The target is a bacterial DUF2249 domain-containing protein: MSSNPNASNNEPTPVDLRPLAPPQRHATVFAALDALETGGTFVLINDHAPLPLLRRIEETWPDAFRIEFLRDGPEVWQVAIERTA

The starting binder is a nanobody (VHH): QVQLVETGGGLVQPGGSLRLSCAASGFTFSDAFMGWARQVPGKGLEWVSYIEEEGLIKYQSSVKGRFTISRDNAKSTVYLQMNSLKPEDTAVYYCARVDYSLTGGTLRQGPVYWGQGTQVTVSS

The site combines a helical stretch of the target, carrying Pro52, Leu54, Arg55 and Arg56, with a strand carrying Ile67 and Phe69. The binder meets the helix with CDR1's Phe33, CDR2's Glu52, Glu53 and Glu54, and CDR3's Tyr100 and Leu107. Its Leu102 and Gly105, also in CDR3, meet the strand.

Every structure and verdict here comes from computation, not measurement. Numbering is sequential along each chain, with no antibody scheme. Each step modifies the best design so far, called the incumbent.

## Step 1: Positions 100 and 104

What happens when CDR3 takes Tyr100Phe and Gly104Asn together?

Result: Predicted affinity is higher, and both swaps are kept. Phe100 lies against target Arg55 as tyrosine does, and position 104 makes no lasting contact either way. The contacts do not explain the gain, and neither swap can claim it alone.

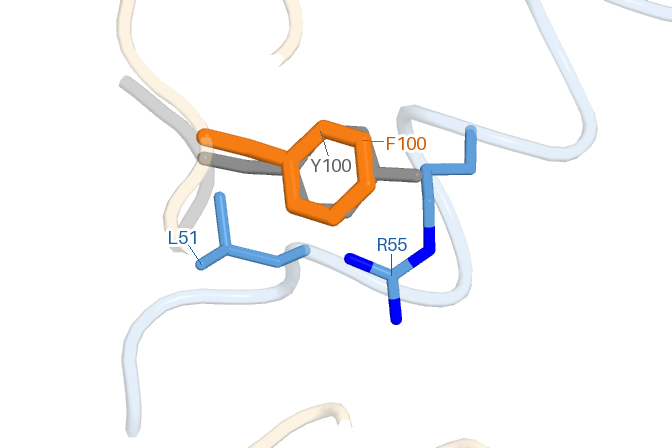
Tyr100Phe, with the old side chain gray, the new one orange, and target Leu51 and Arg55 blue. Here and below, any dashes link polar atoms that lie close in one sampled model; a bond that most other predictions lack is treated as absent in the text.

## Step 2: Position 107

Does exchanging isomers, Leu107Ile, matter?

Result: The swap is predicted to destabilize the complex greatly, so leucine stays. Leu107 rests on target Leu54 and Arg55, whereas the variant cannot be placed reliably. Isoleucine branches nearer the backbone, which may spoil the fit against the helix.

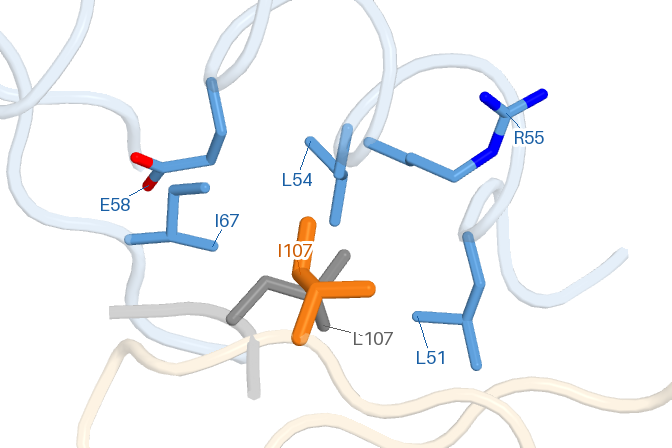
Leu107Ile beside target Leu51, Leu54, Arg55, Glu58 and Ile67.

## Step 3: Position 100

How does an amide compare with a ring in Phe100Gln?

Result: Predicted affinity is far lower, and the incumbent stands. Phe100 contacts target Arg55, but with glutamine no dependable binding arrangement emerges. An aromatic face probably suits arginine's flat, charged group better than a flexible amide does.

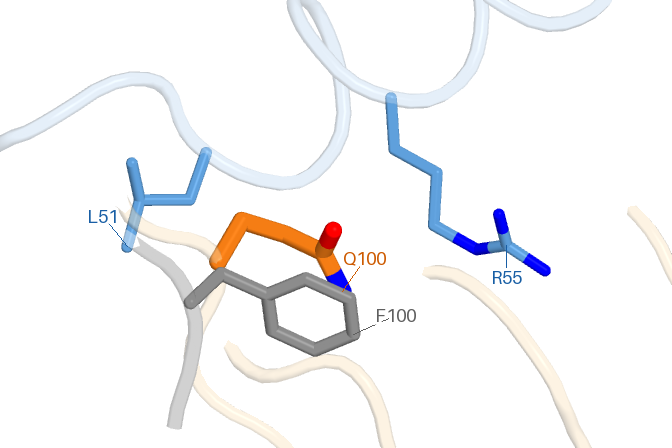
Phe100Gln with target Leu51 and Arg55.

## Step 4: Positions 54 and 107

What follows from adding two aromatics, Glu54Trp and Leu107Phe?

Result: The pair is predicted to destabilize the complex severely and is dropped. In the incumbent, Glu54 touches target Pro52 and Leu107 touches target Leu54 and Arg55; the variant's placement is uncertain. Crowding is plausible, but either swap could be responsible.

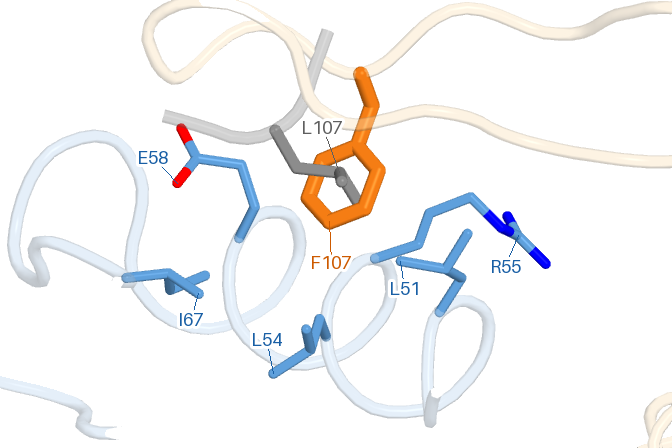
Leu107Phe near target Leu51, Leu54, Arg55, Glu58 and Ile67.

## Step 5: Position 52

What does shortening a CDR2 acid, Glu52Asp, do?

Result: Predicted affinity is essentially unchanged, and glutamate stays. Glu52 forms salt bridges with target Arg55 and Arg56, while Asp52 only grazes target Pro52 and Arg55. Binder Glu54 gains a hydrogen bond to target His26, which may offset the loss.

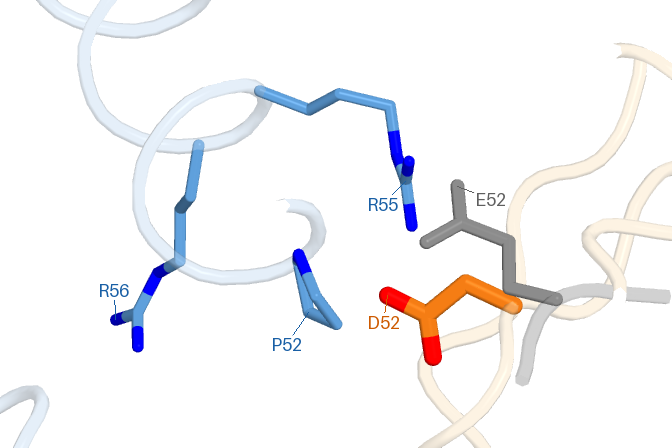
Glu52Asp with target Pro52, Arg55 and Arg56.

## Step 6: Position 33

What if CDR1 trades a side chain for flexibility, with Phe33Gly?

Result: Predicted affinity is much lower, so Phe33 remains. Its ring lies against target Arg55, and without it the binder has no convincing placement. Lost packing, a looser loop or both could account for this.

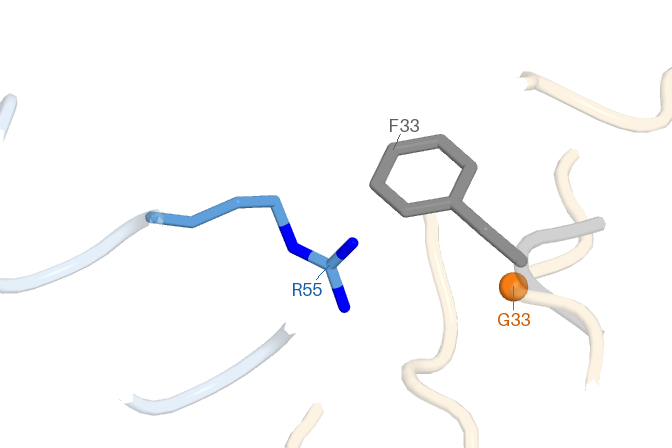
Phe33Gly beside target Arg55.

## Step 7: Position 107

How does a smaller hydrophobic residue fare in Leu107Val?

Result: Valine is predicted to destabilize the complex sharply and is set aside. Leucine's contacts with target Leu54 and Arg55 give way to an uncertain arrangement. Valine shares isoleucine's early branch, again suggesting that shape matters beyond hydrophobicity.

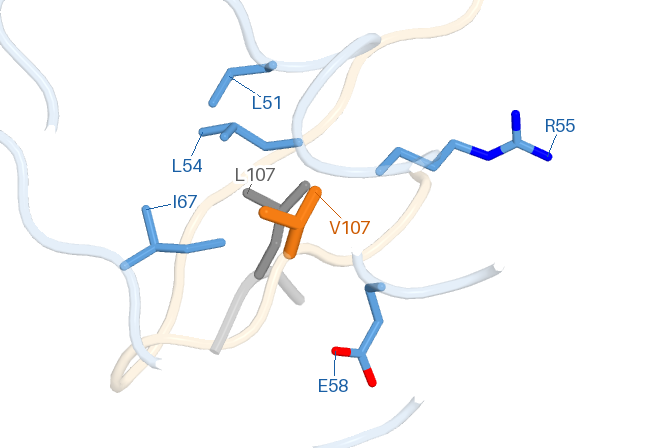
Leu107Val among target Leu51, Leu54, Arg55, Glu58 and Ile67.

## Step 8: Position 105

What comes of placing a ring beside the target's strand, with Gly105Trp?

Result: Predicted affinity is far lower, and the incumbent holds. Gly105 shares a backbone-to-backbone hydrogen bond with target Ile67, while the variant yields no trustworthy model of the complex. The bulky indole may obstruct that pairing.

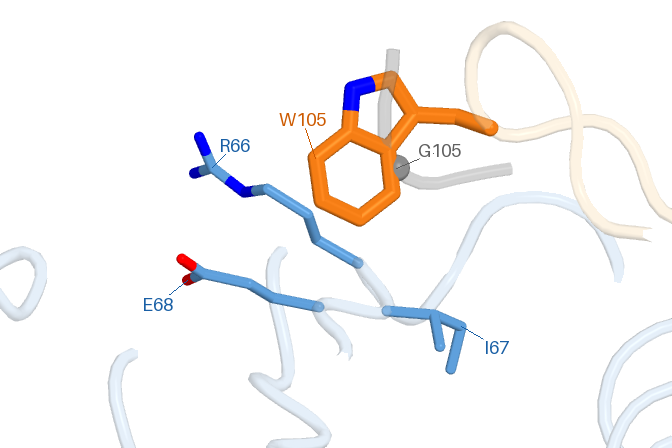
Gly105Trp with target Arg66, Ile67 and Glu68.

## Step 9: Position 105

And what of a different ring, Gly105Tyr?

Result: Tyrosine is predicted to stabilize the complex and joins the incumbent. It keeps the backbone bond to target Ile67 and adds packing against target Arg66, Ile67 and Glu68. A single ring seems to fit along the strand where tryptophan's fused rings do not.

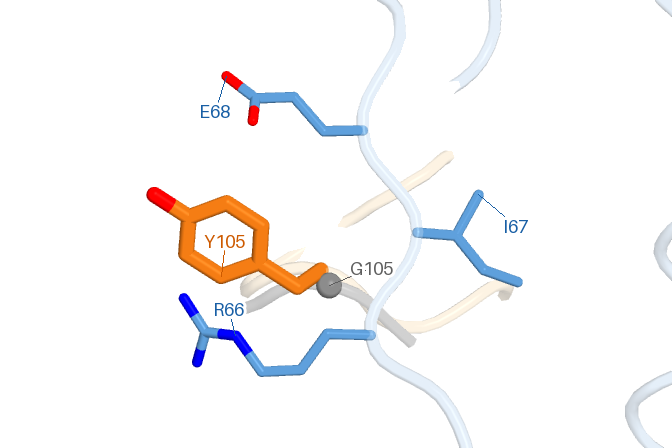
Gly105Tyr with target Arg66, Ile67 and Glu68.

## Step 10: Position 33

How does CDR1 respond to a small polar residue, Phe33Asn?

Result: Predicted affinity is much lower, so the swap is discarded. Phenylalanine covers target Arg55, but asparagine leaves the binder's position unresolved. Taken with glycine, this points to a need for the ring's broad surface.

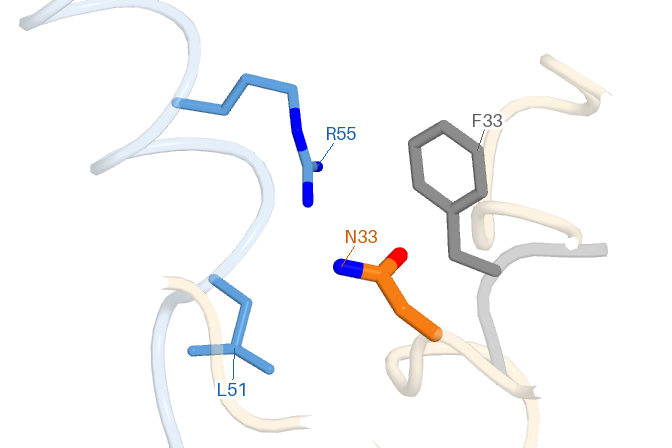
Phe33Asn near target Leu51 and Arg55.

## Step 11: Position 100

What does restoring the hydroxyl, Phe100Tyr, do now?

Result: The reversal is predicted to destabilize the complex greatly, and Phe100 stays. Its packing on target Arg55 is replaced by no reliable arrangement. The starting design does dock with Tyr100, so the penalty seems to depend on the surrounding loop. The contacts do not explain its size.

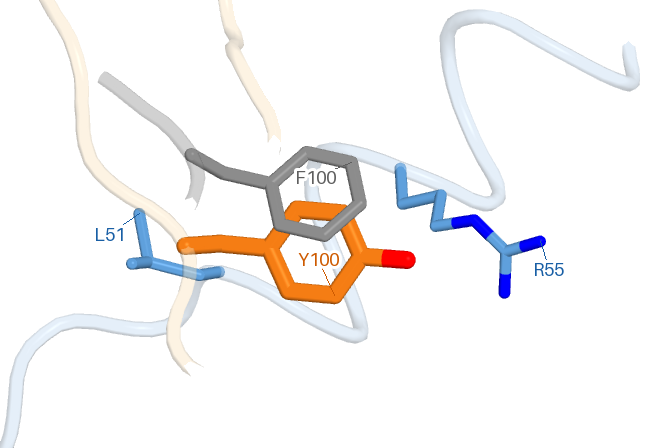
Phe100Tyr beside target Leu51 and Arg55.

## Step 12: Position 106

What changes when CDR3 takes Thr106His?

Result: Predicted affinity is higher, and His106 is carried forward. Threonine merely brushes target Glu58. Histidine hydrogen-bonds to it and to the backbone of target Phe65, and rests against target Asp63. Its longer reach and two ring nitrogens probably let it link helix and strand.

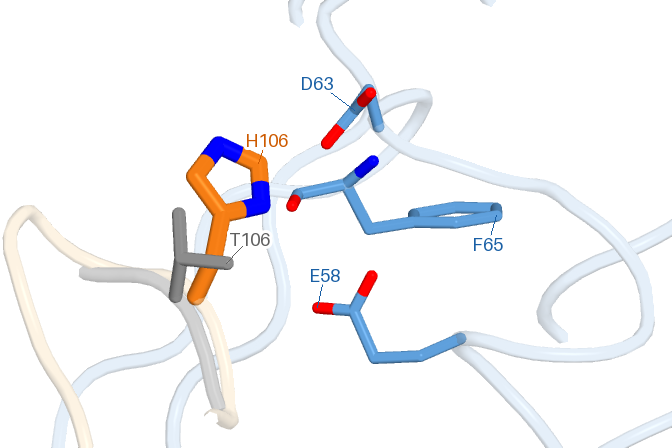
Thr106His with target Glu58, Asp63 and Phe65.

## Step 13: Position 56

Does an unbranched chain in CDR2, Leu56Met, make a difference?

Result: Predicted affinity is about level, so leucine remains. Methionine settles against target Arg56, which leucine hardly reaches. The added contact may be too modest to repay the cost of ordering a flexible chain.

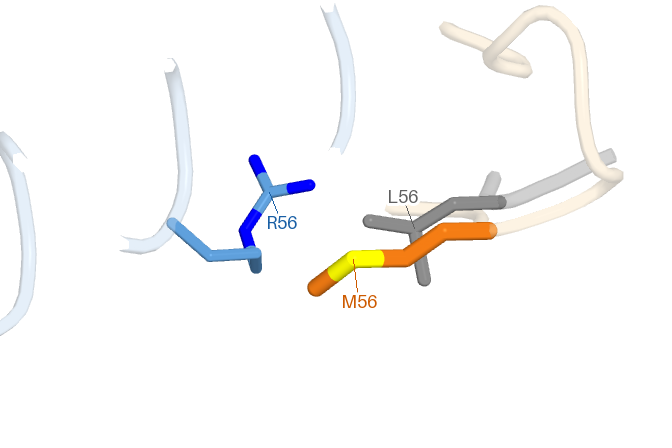
Leu56Met beside target Arg56.

## Step 14: Position 107

What does a positive charge near target Glu58 bring, with Leu107Lys?

Result: Lysine is predicted to destabilize the complex severely and is not kept. In this incumbent, Leu107 contacts target Leu54 and Arg55 while its backbone hydrogen-bonds to target Glu58. The variant cannot be docked with confidence, perhaps because a charged tip suits neither the target's leucine nor its arginine.

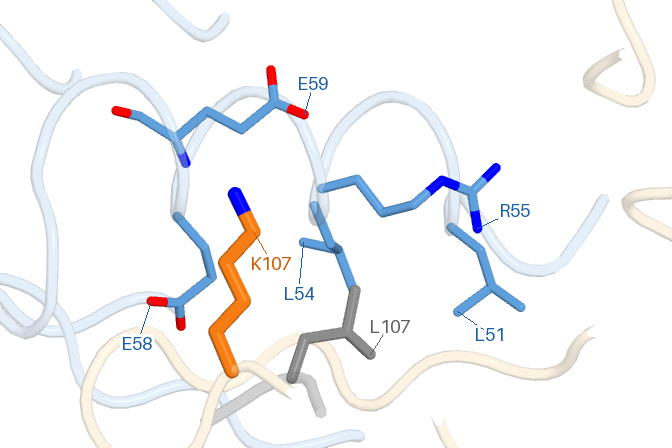
Leu107Lys, laid onto the incumbent's pose, with target Leu51, Leu54, Arg55, Glu58 and Glu59.

## Step 15: Position 111

What about Pro111Asp, at a CDR3 position away from the target?

Result: Predicted affinity is higher, making this variant the incumbent. Neither residue holds a contact with the target, but binder Arg108 gains a salt bridge to target Glu58. The effect is probably indirect, with the loop settling differently once proline is replaced.

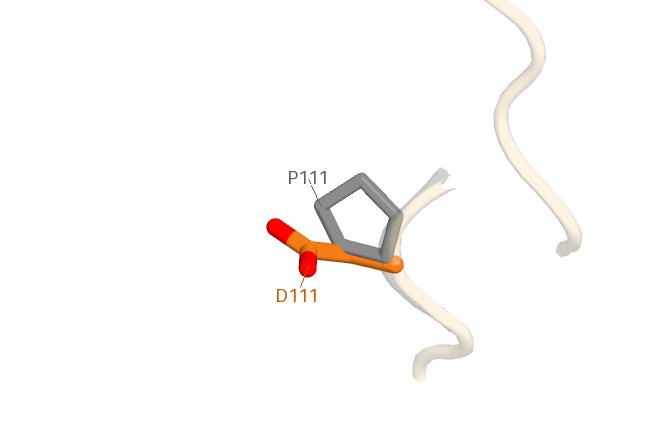
Pro111Asp, with no target residue close enough to draw.

## Step 16: Positions 52 and 107

How do two swaps that roughly preserve size, Glu52Gln and Leu107Met, fare together?

Result: Predicted affinity is far lower, and neither is kept. Gln52 gives up the salt bridges to target Arg55 and Arg56 for a hydrogen bond to target Glu59. Met107 touches target Leu51, Leu54, Arg55 and Glu58 but lacks leucine's backbone bond to Glu58.

Elsewhere, binder Glu54 leaves target Pro52 for a salt bridge with target Arg56, binder Tyr105 gains packing on target Ile67, and binder Leu102 loses target Glu68. The interface appears to shift, and the blame cannot be divided between the swaps.

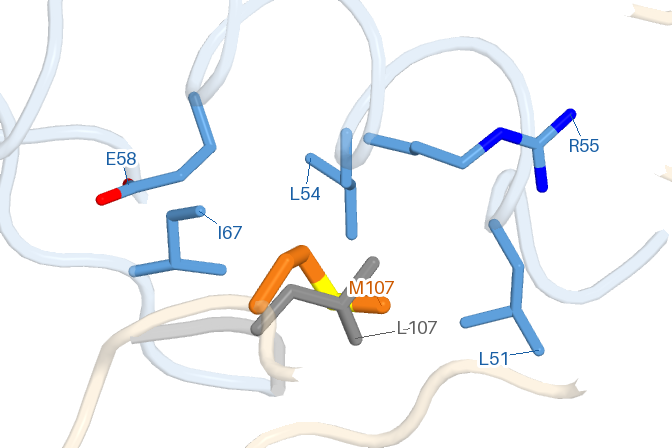
Leu107Met among target Leu51, Leu54, Arg55, Glu58 and Ile67.

## What the predictions favor

The best design comes from step 15 and carries Tyr100Phe, Gly104Asn, Gly105Tyr, Thr106His and Pro111Asp. Its predicted affinity is far higher than the starting design's, and its interface is modelled with confidence.

Its sequence is: QVQLVETGGGLVQPGGSLRLSCAASGFTFSDAFMGWARQVPGKGLEWVSYIEEEGLIKYQSSVKGRFTISRDNAKSTVYLQMNSLKPEDTAVYYCARVDFSLTNYHLRQGDVYWGQGTQVTVSS

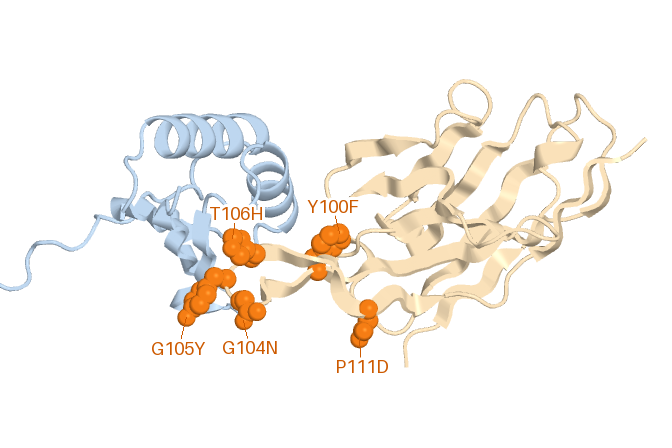
The whole final complex, with the target pale blue, the binder pale orange and side chains that differ from the start as orange spheres.

At the helix, the predictions favor surrounding target Arg55 with phenylalanines at binder positions 33 and 100 and leucine at 107. Binder Glu52 and Glu53 add salt bridges, although aspartate does about as well at 52.

Along the target's strand, they favor a binder with hydrophobic Leu102 and a tyrosine at 105 that adds packing while preserving the backbone bond to target Ile67. Target Glu58 and Asp63 suit hydrogen-bonding and positive partners, supplied by binder His106 and Arg108, with Asp111 apparently helping from a distance.

The predictions argue against small or polar replacements for the binder's two phenylalanines, even tyrosine at 100 in the later loop, and against tryptophan at 105. At 107 they disfavor isoleucine, valine and lysine, while phenylalanine and methionine fare poorly in paired swaps that leave their own effects uncertain.